# Fitting a helical minibinder to a DUF600 domain-containing protein

The target is a DUF600 domain-containing protein, or possibly one domain of it: MNHFDNEFQKYLAELVETGFEFVNNNSEEVDAVYVIGLIETGYFYKVFYEINGYLVKSHKVNEVSDMQYAISPEIAFAMLNKGNQILGSIEELFKNDGREVPVMFKLVYHPKTDKFNSDFSYDKTFTHDKIKTAQDVYEEWFSQVEKLKS

The starting design is a minibinder of 63 residues: MTKEELIEAYEKIEDKFWDFLGYAASELNRSGDDDESDEIIQAFSNIFDAMEEFEKQLKELLN

The site includes a largely nonpolar patch formed by the target's P73, A76, F77 and L80, bordered by its polar K46, H59, K60, N84 and Q135. The binder's first helix spans patch and border, while its second meets target P73, E74 and F77.

Nothing here has been measured: structures and effects on binding are all computed predictions. Each trial makes replacements in the incumbent, the best design so far.

## Around the target's P73

What does E11->L/F17->Y/S26->N do to the starting design? Predicted affinity decreases, so the replacements are dropped. The binder's N26 lacks the hydrogen bond that S26 makes to the backbone of target Y43, and its Y17 only grazes target P73, where phenylalanine rests. Either loss could matter, whereas binder position 11 has little contact to lose.

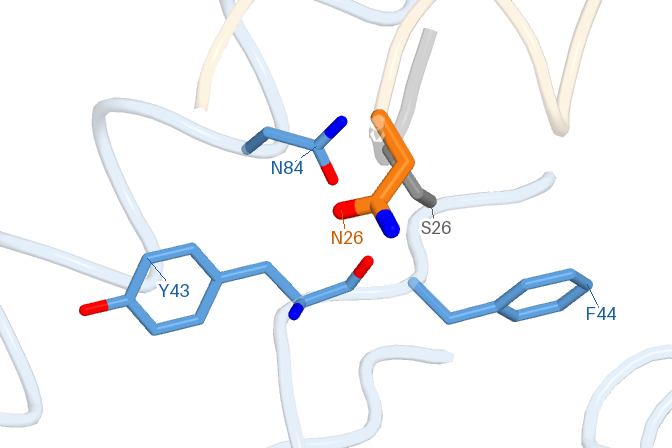
S26->N beside target Y43, F44 and N84, with the old side chain gray, the new one orange and target residues blue. Only one of the repeated predictions is pictured each time, with dashes for its possible hydrogen bonds; a bond that most other predictions lack is treated as absent in the text.

How does W18->Y/N29->L/F48->L fare? Predicted affinity decreases sharply, and no reliable complex emerges. In the incumbent, W18 reaches from target H59 across to P73 and A76. Disturbing that broad contact is a plausible cause, but the new side chains cannot be placed well enough to tell.

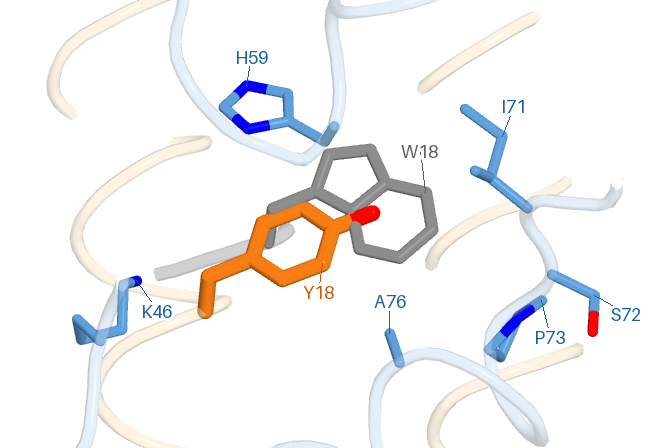
W18->Y among target H59, I71, S72, P73 and A76.

And F17->Y/L21->W/F44->Q? There is a large decrease in predicted affinity, with the binder's placement again uncertain. The original binder residues all touch target P73. Tryptophan may crowd this spot, and the added polar groups may suit a nonpolar proline ring poorly.

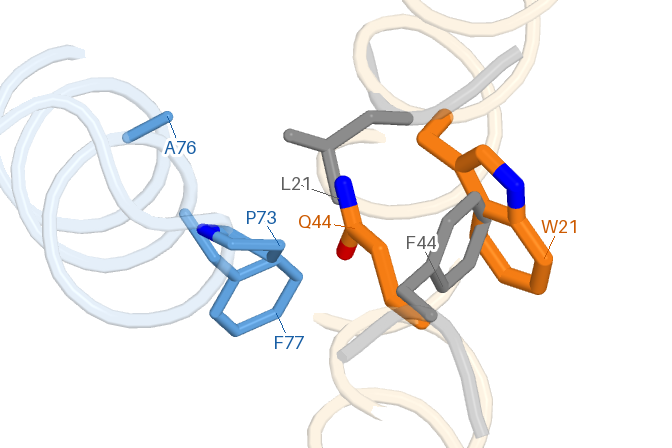
L21->W/F44->Q near target P73, A76 and F77.

What follows from G22->A/N29->S/F48->Y? Predicted affinity increases, and this design becomes the incumbent. The binder's A22 meets target K46, its S29 stays against target N84, and its Y48 keeps touching target P73 while hydrogen-bonding to the backbone of I71. Alanine also favors a helix more than glycine does, so several effects may contribute.

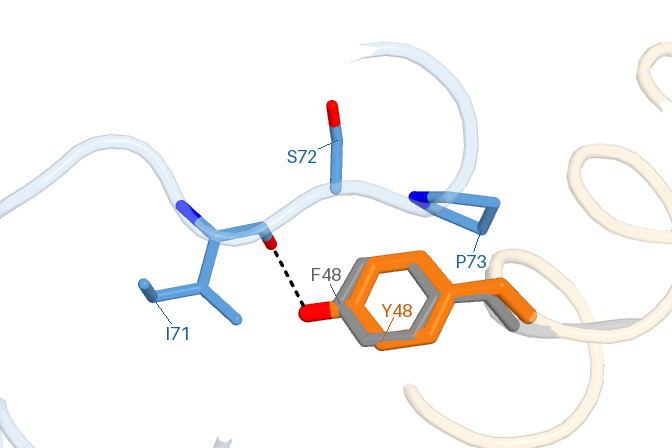
F48->Y beside target I71, S72 and P73.

What about S37->K/I41->L/S45->V, on the second helix? The result is an increase in predicted affinity, and all three replacements carry forward. Unlike serine, binder K37 reaches the target, lying against F77 and hydrogen-bonding to N81. Binder L41 adds target P73 to its contacts, and V45 trades a hydrogen bond with target E74 for simple packing. Fuller coverage of the nonpolar patch may outweigh that lost bond.

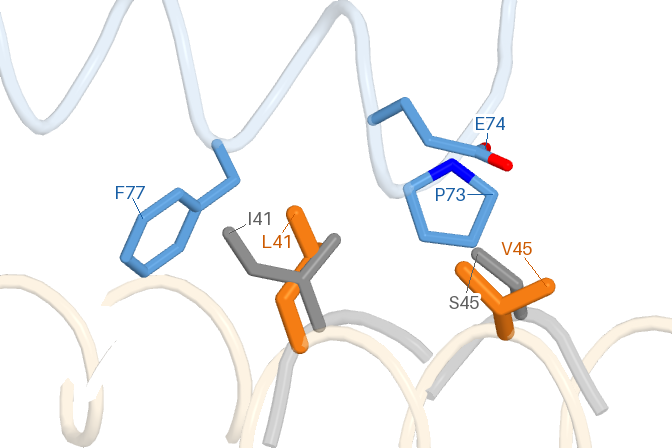
I41->L/S45->V opposite target P73, E74 and F77.

## The first helix and the polar border

Where does A25->S/L28->Q/R30->H lead? Predicted affinity is essentially unchanged, and the incumbent stays. Binder S25 hydrogen-bonds to target N81 and N84, and binder H30 to the backbone of target T41. However, the binder's Q28 and K37 lose target F77, and K37 also releases N81, so gains and losses may cancel.

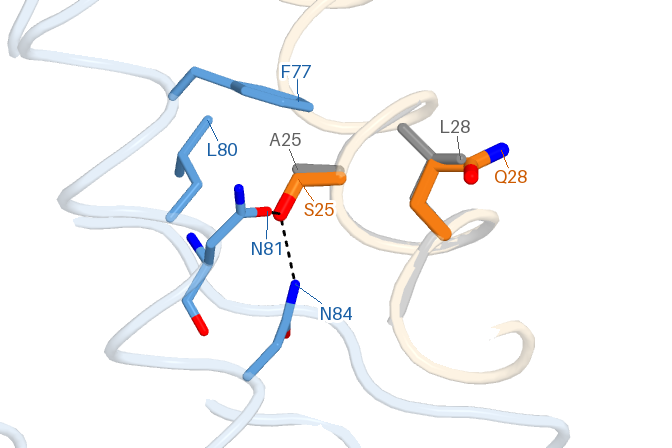
A25->S/L28->Q near target F77, L80, N81 and N84.

What would you expect of F17->I/W18->K/D19->Q? Predicted affinity decreases greatly, leaving no dependable arrangement to inspect. The binder gives up aromatic rings that meet target P73, along with the charge that pairs with target K46. Any of these losses could contribute.

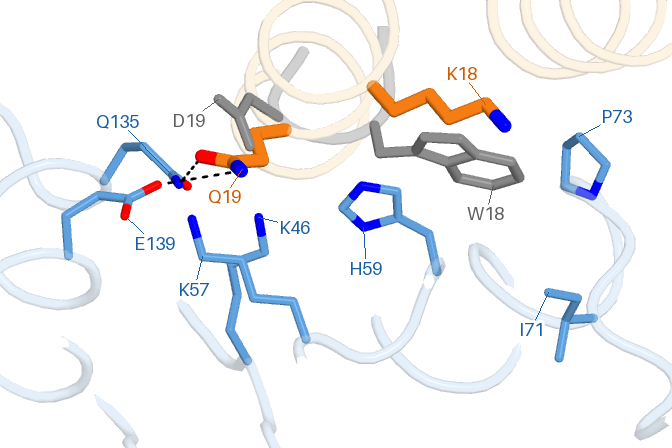
W18->K/D19->Q with target K46, H59, P73, Q135 and E139.

How about W18->M/L21->Y/F44->Y? A steep decrease in predicted affinity follows, and the docking is unresolved. Flexible methionine may be a poor substitute for a flat ring, and tyrosine may not fit where binder L21 nestles among target P73, F77 and L80.

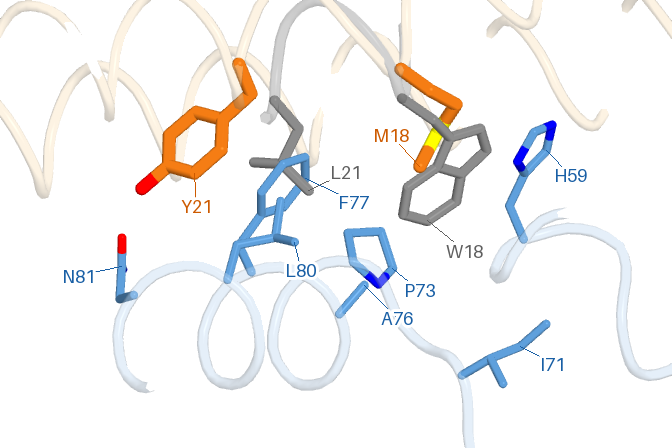
W18->M/L21->Y with target H59, P73, A76, F77 and L80.

What comes of F17->M/D19->Q/Y48->V? Predicted affinity decreases markedly. Binder Q19 still touches target Q135, but loses the hydrogen bond to it and the salt bridge with target K46. The binder's M17 leaves target P73, and its V48 has no hydroxyl for the backbone of target I71. A new salt bridge from binder E14 to target K60 apparently cannot compensate.

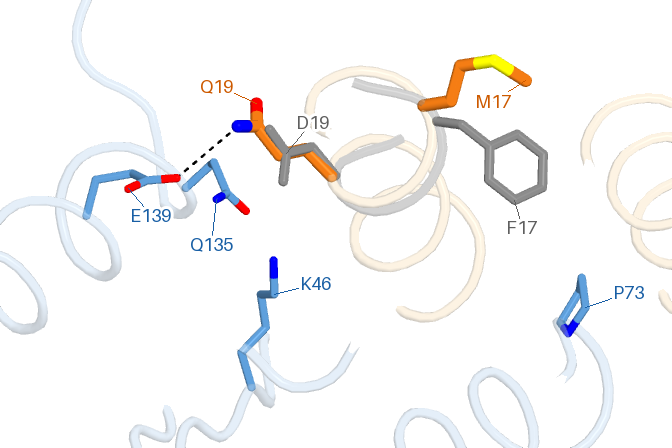
F17->M/D19->Q near target K46, P73, Q135 and E139.

What if tyrosines go in together, as W18->Y/R30->Y/F44->Y? This trial brings a large decrease in predicted affinity. Binder Y30 hydrogen-bonds to the target backbone at T41 and G42, and binder Y44 meets target P73. Yet of the target surface that tryptophan covers, Y18 keeps only H59, while binder F17, L28 and S29 lose contacts too. Gains at the edge seem not to repay these losses.

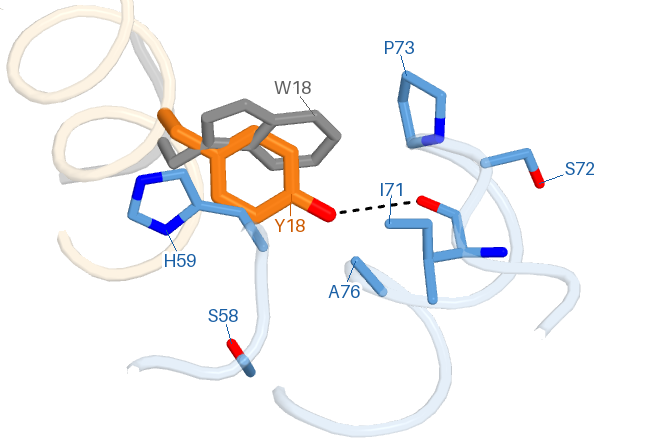
W18->Y with target S58, H59, I71, P73 and A76.

Which way does D15->N/D19->H/R30->L go? Predicted affinity decreases. Removing the binder's aspartates removes their salt bridges with target K60 and K46, and binder L30 slips off target G42. Binder N15 finds hydrogen bonds to target K57 and E139, and binder E14 takes over K60, but the original charge pairs may suit these lysines better.

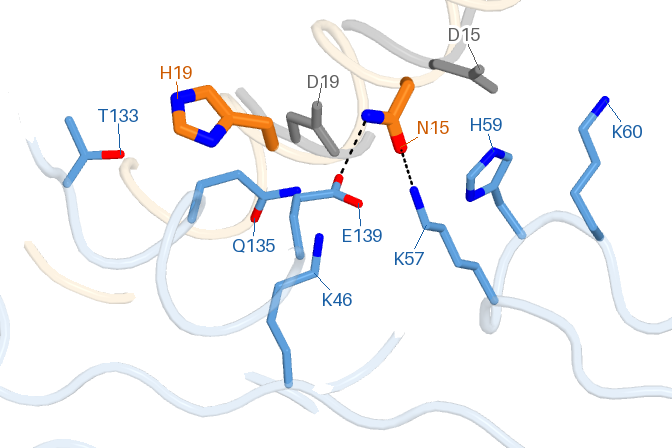
D15->N/D19->H among target K46, K57, H59, K60, Q135 and E139.

## Facing the target's K46, F77 and L80

What happens with A22->F/A25->D/V45->I? Predicted affinity decreases substantially. The binder's F22 and I45 touch more of the target, but its D19 loses the salt bridge to target K46, perhaps displaced by the new ring. Binder D25 also sets a charge against the target's nonpolar F77 and L80, where shedding water is probably costly.

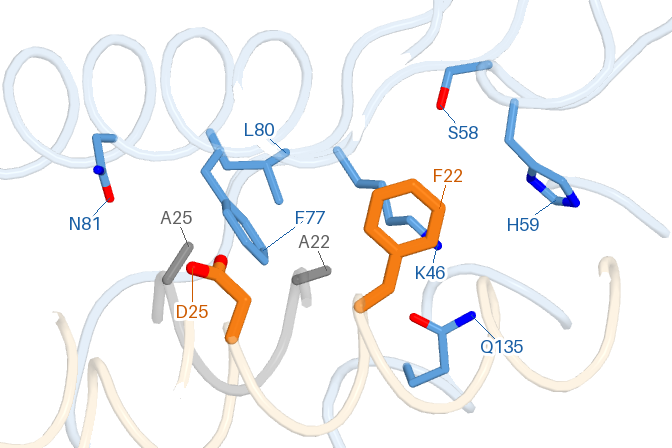
A22->F/A25->D near target K46, H59, F77 and L80.

And what of A22->H/L28->W/K37->H? The decrease in predicted affinity is large. Binder H22 reaches target K46 and L80, and binder W28 stays on target F77, but H37 loses the lysine's hold on target F77 and N81. Binder S26 also parts from target F44, suggesting that added bulk disturbs the seating of the helix.

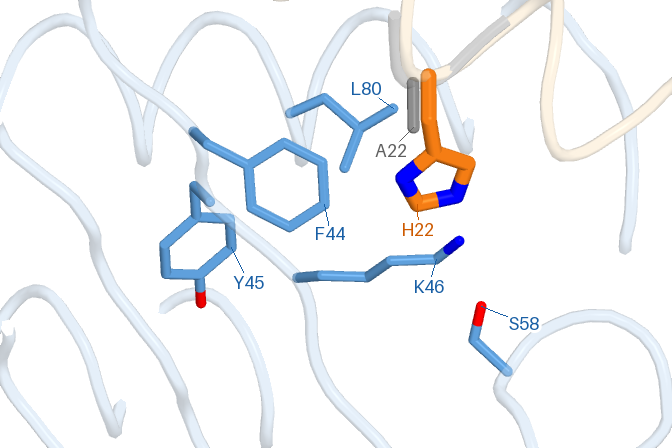
A22->H beside target F44, Y45, K46, S58 and L80.

How does the incumbent respond to A25->Y/S29->L/Y48->F? Its predicted affinity decreases sharply, and the modelled complex is too uncertain to read. Binder A25 lies close enough for its backbone to hydrogen-bond with target N84, so tyrosine may lack room. Binder F48 also lacks the hydroxyl available to target I71.

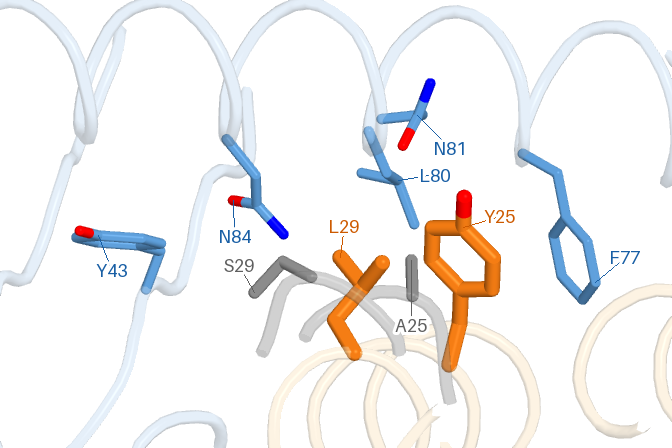
A25->Y/S29->L with target Y43, F77, L80, N81 and N84.

What is the effect of F17->L/A22->G/L28->F? Predicted affinity decreases. These binder positions lose their contacts with target P73, K46 and F77 respectively, and the salt bridge from binder D19 disappears. The alanine's methyl group may help organize the region around target K46, though this trial does not isolate it.

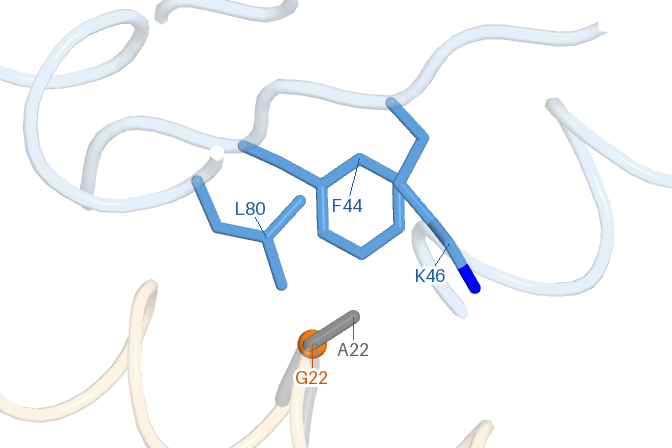
A22->G near target F44, K46 and L80.

## From the target's H59 across the patch, and the binder's periphery

What does W18->F/L21->D/Y48->F bring? It brings a steep decrease in predicted affinity, without a trustworthy bound structure. A likely burden is binder D21, which substitutes a charge for the leucine lying against the target's nonpolar P73, F77 and L80.

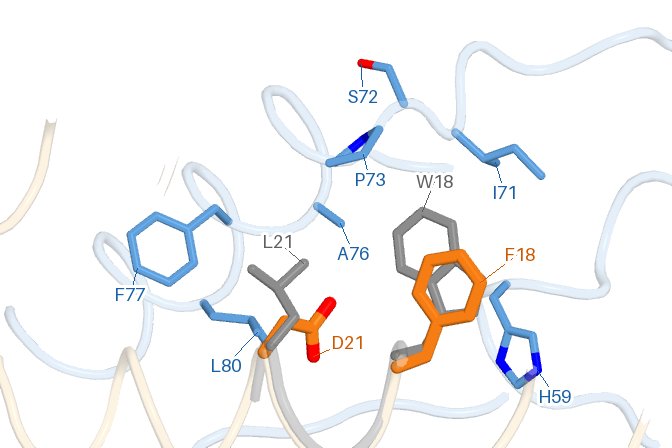
W18->F/L21->D with target H59, P73, A76, F77 and L80.

How does W18->F/N46->A/F54->L compare with the incumbent? Predicted affinity increases, and all three replacements are kept. Binder F18 retains target H59 and A76 but covers less than tryptophan, while binder A22 gains target F44 and V45 gains target P73. Binder positions 46 and 54 make no lasting target contact, before or after. The contacts do not clearly explain the gain, which might partly reflect the binder's own folding.

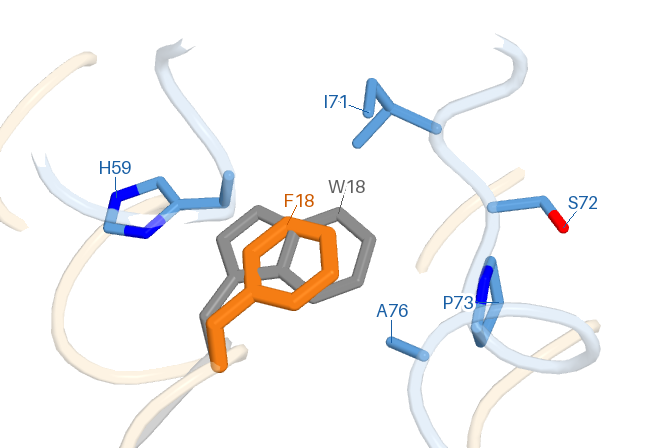
W18->F among target H59, I71, S72, P73 and A76.

What should we expect from L6->I/E27->D/E52->K? Predicted affinity holds about level, so the incumbent remains. None of these binder positions steadily engages the target. New hydrogen bonds elsewhere, from binder Y23 to target T133 and from binder S29 to the backbone of target Y43, bring no evident benefit.

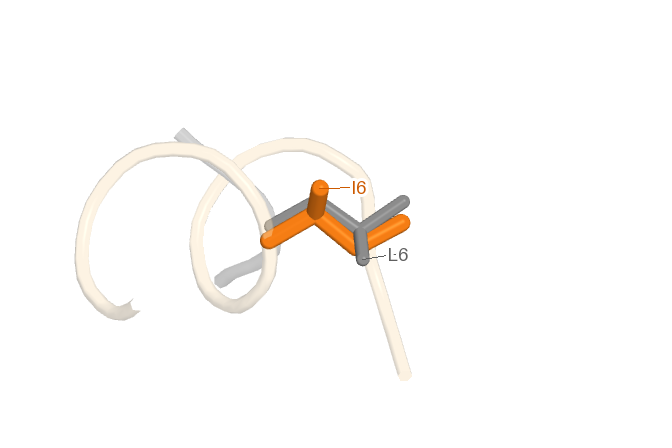
L6->I, with no target residue near enough to draw.

And F18->H/A25->L/L28->M? Predicted affinity decreases greatly. Binder H18 keeps target H59 but loses A76, binder M28 leaves target F77, and the binder's F17 and L21 both come away from target P73. A more polar ring at 18, or extra bulk at 25, may unseat the helix.

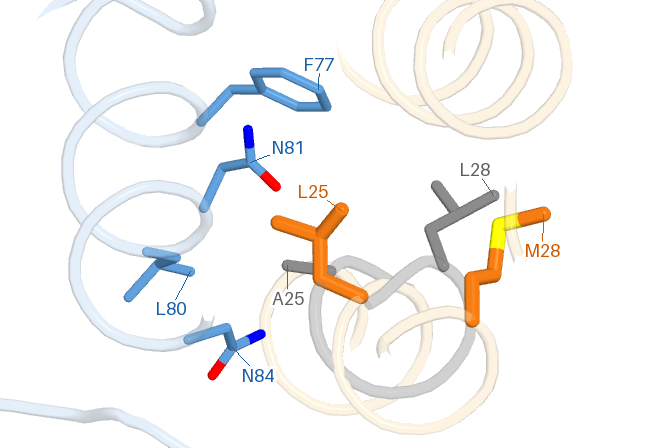
A25->L/L28->M near target F77, L80, N81 and N84.

## The interface as a whole

The best design carries W18->F/G22->A/N29->S/S37->K/I41->L/S45->V/N46->A/F48->Y/F54->L, which together give a large increase in predicted affinity over the start.

Its sequence is: MTKEELIEAYEKIEDKFFDFLAYAASELSRSGDDDEKDEILQAFVAIYDAMEELEKQLKELLN

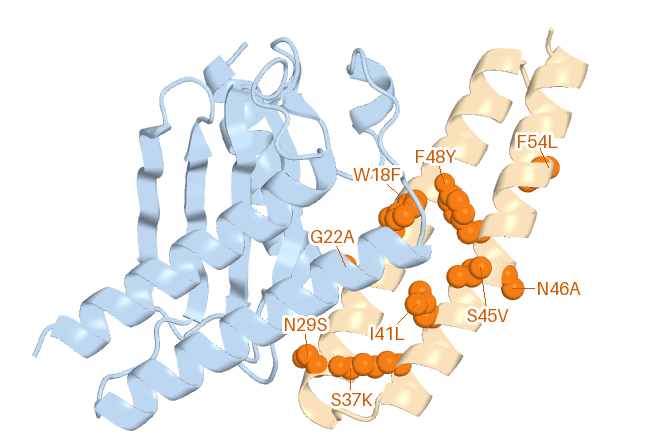
The final complex, with the target pale blue, the binder pale orange and side chains that differ from the start as orange spheres.

What, then, does this target want? Because replacements come in groups, preferences at single positions are inferences. The predictions favor nonpolar cover for the target's P73, A76, F77 and L80, supplied by binder F17, L21, L28, L41 and V45. At binder position 18, beside target H59 and A76, they favor a hydrophobic aromatic ring, phenylalanine or tryptophan. Where the first helix runs close to the target, they favor small side chains: alanine at 22, and alanine or perhaps serine at 25.

Around that core, the favored designs pair binder D15 and D19 with target K60 and K46, and binder S26 with the backbone of target Y43. They also set binder K37 against target F77 and N81, and binder Y48 against target P73.

The predictions disfavor designs with bulk at binder positions 22 or 25, a negative charge at 21 or 25, a large ring at 21, a more polar or flexible side chain at 18, or the loss of F17 or D19. They give little reason to trade this closely fitted center for extra hydrogen bonds at the rim.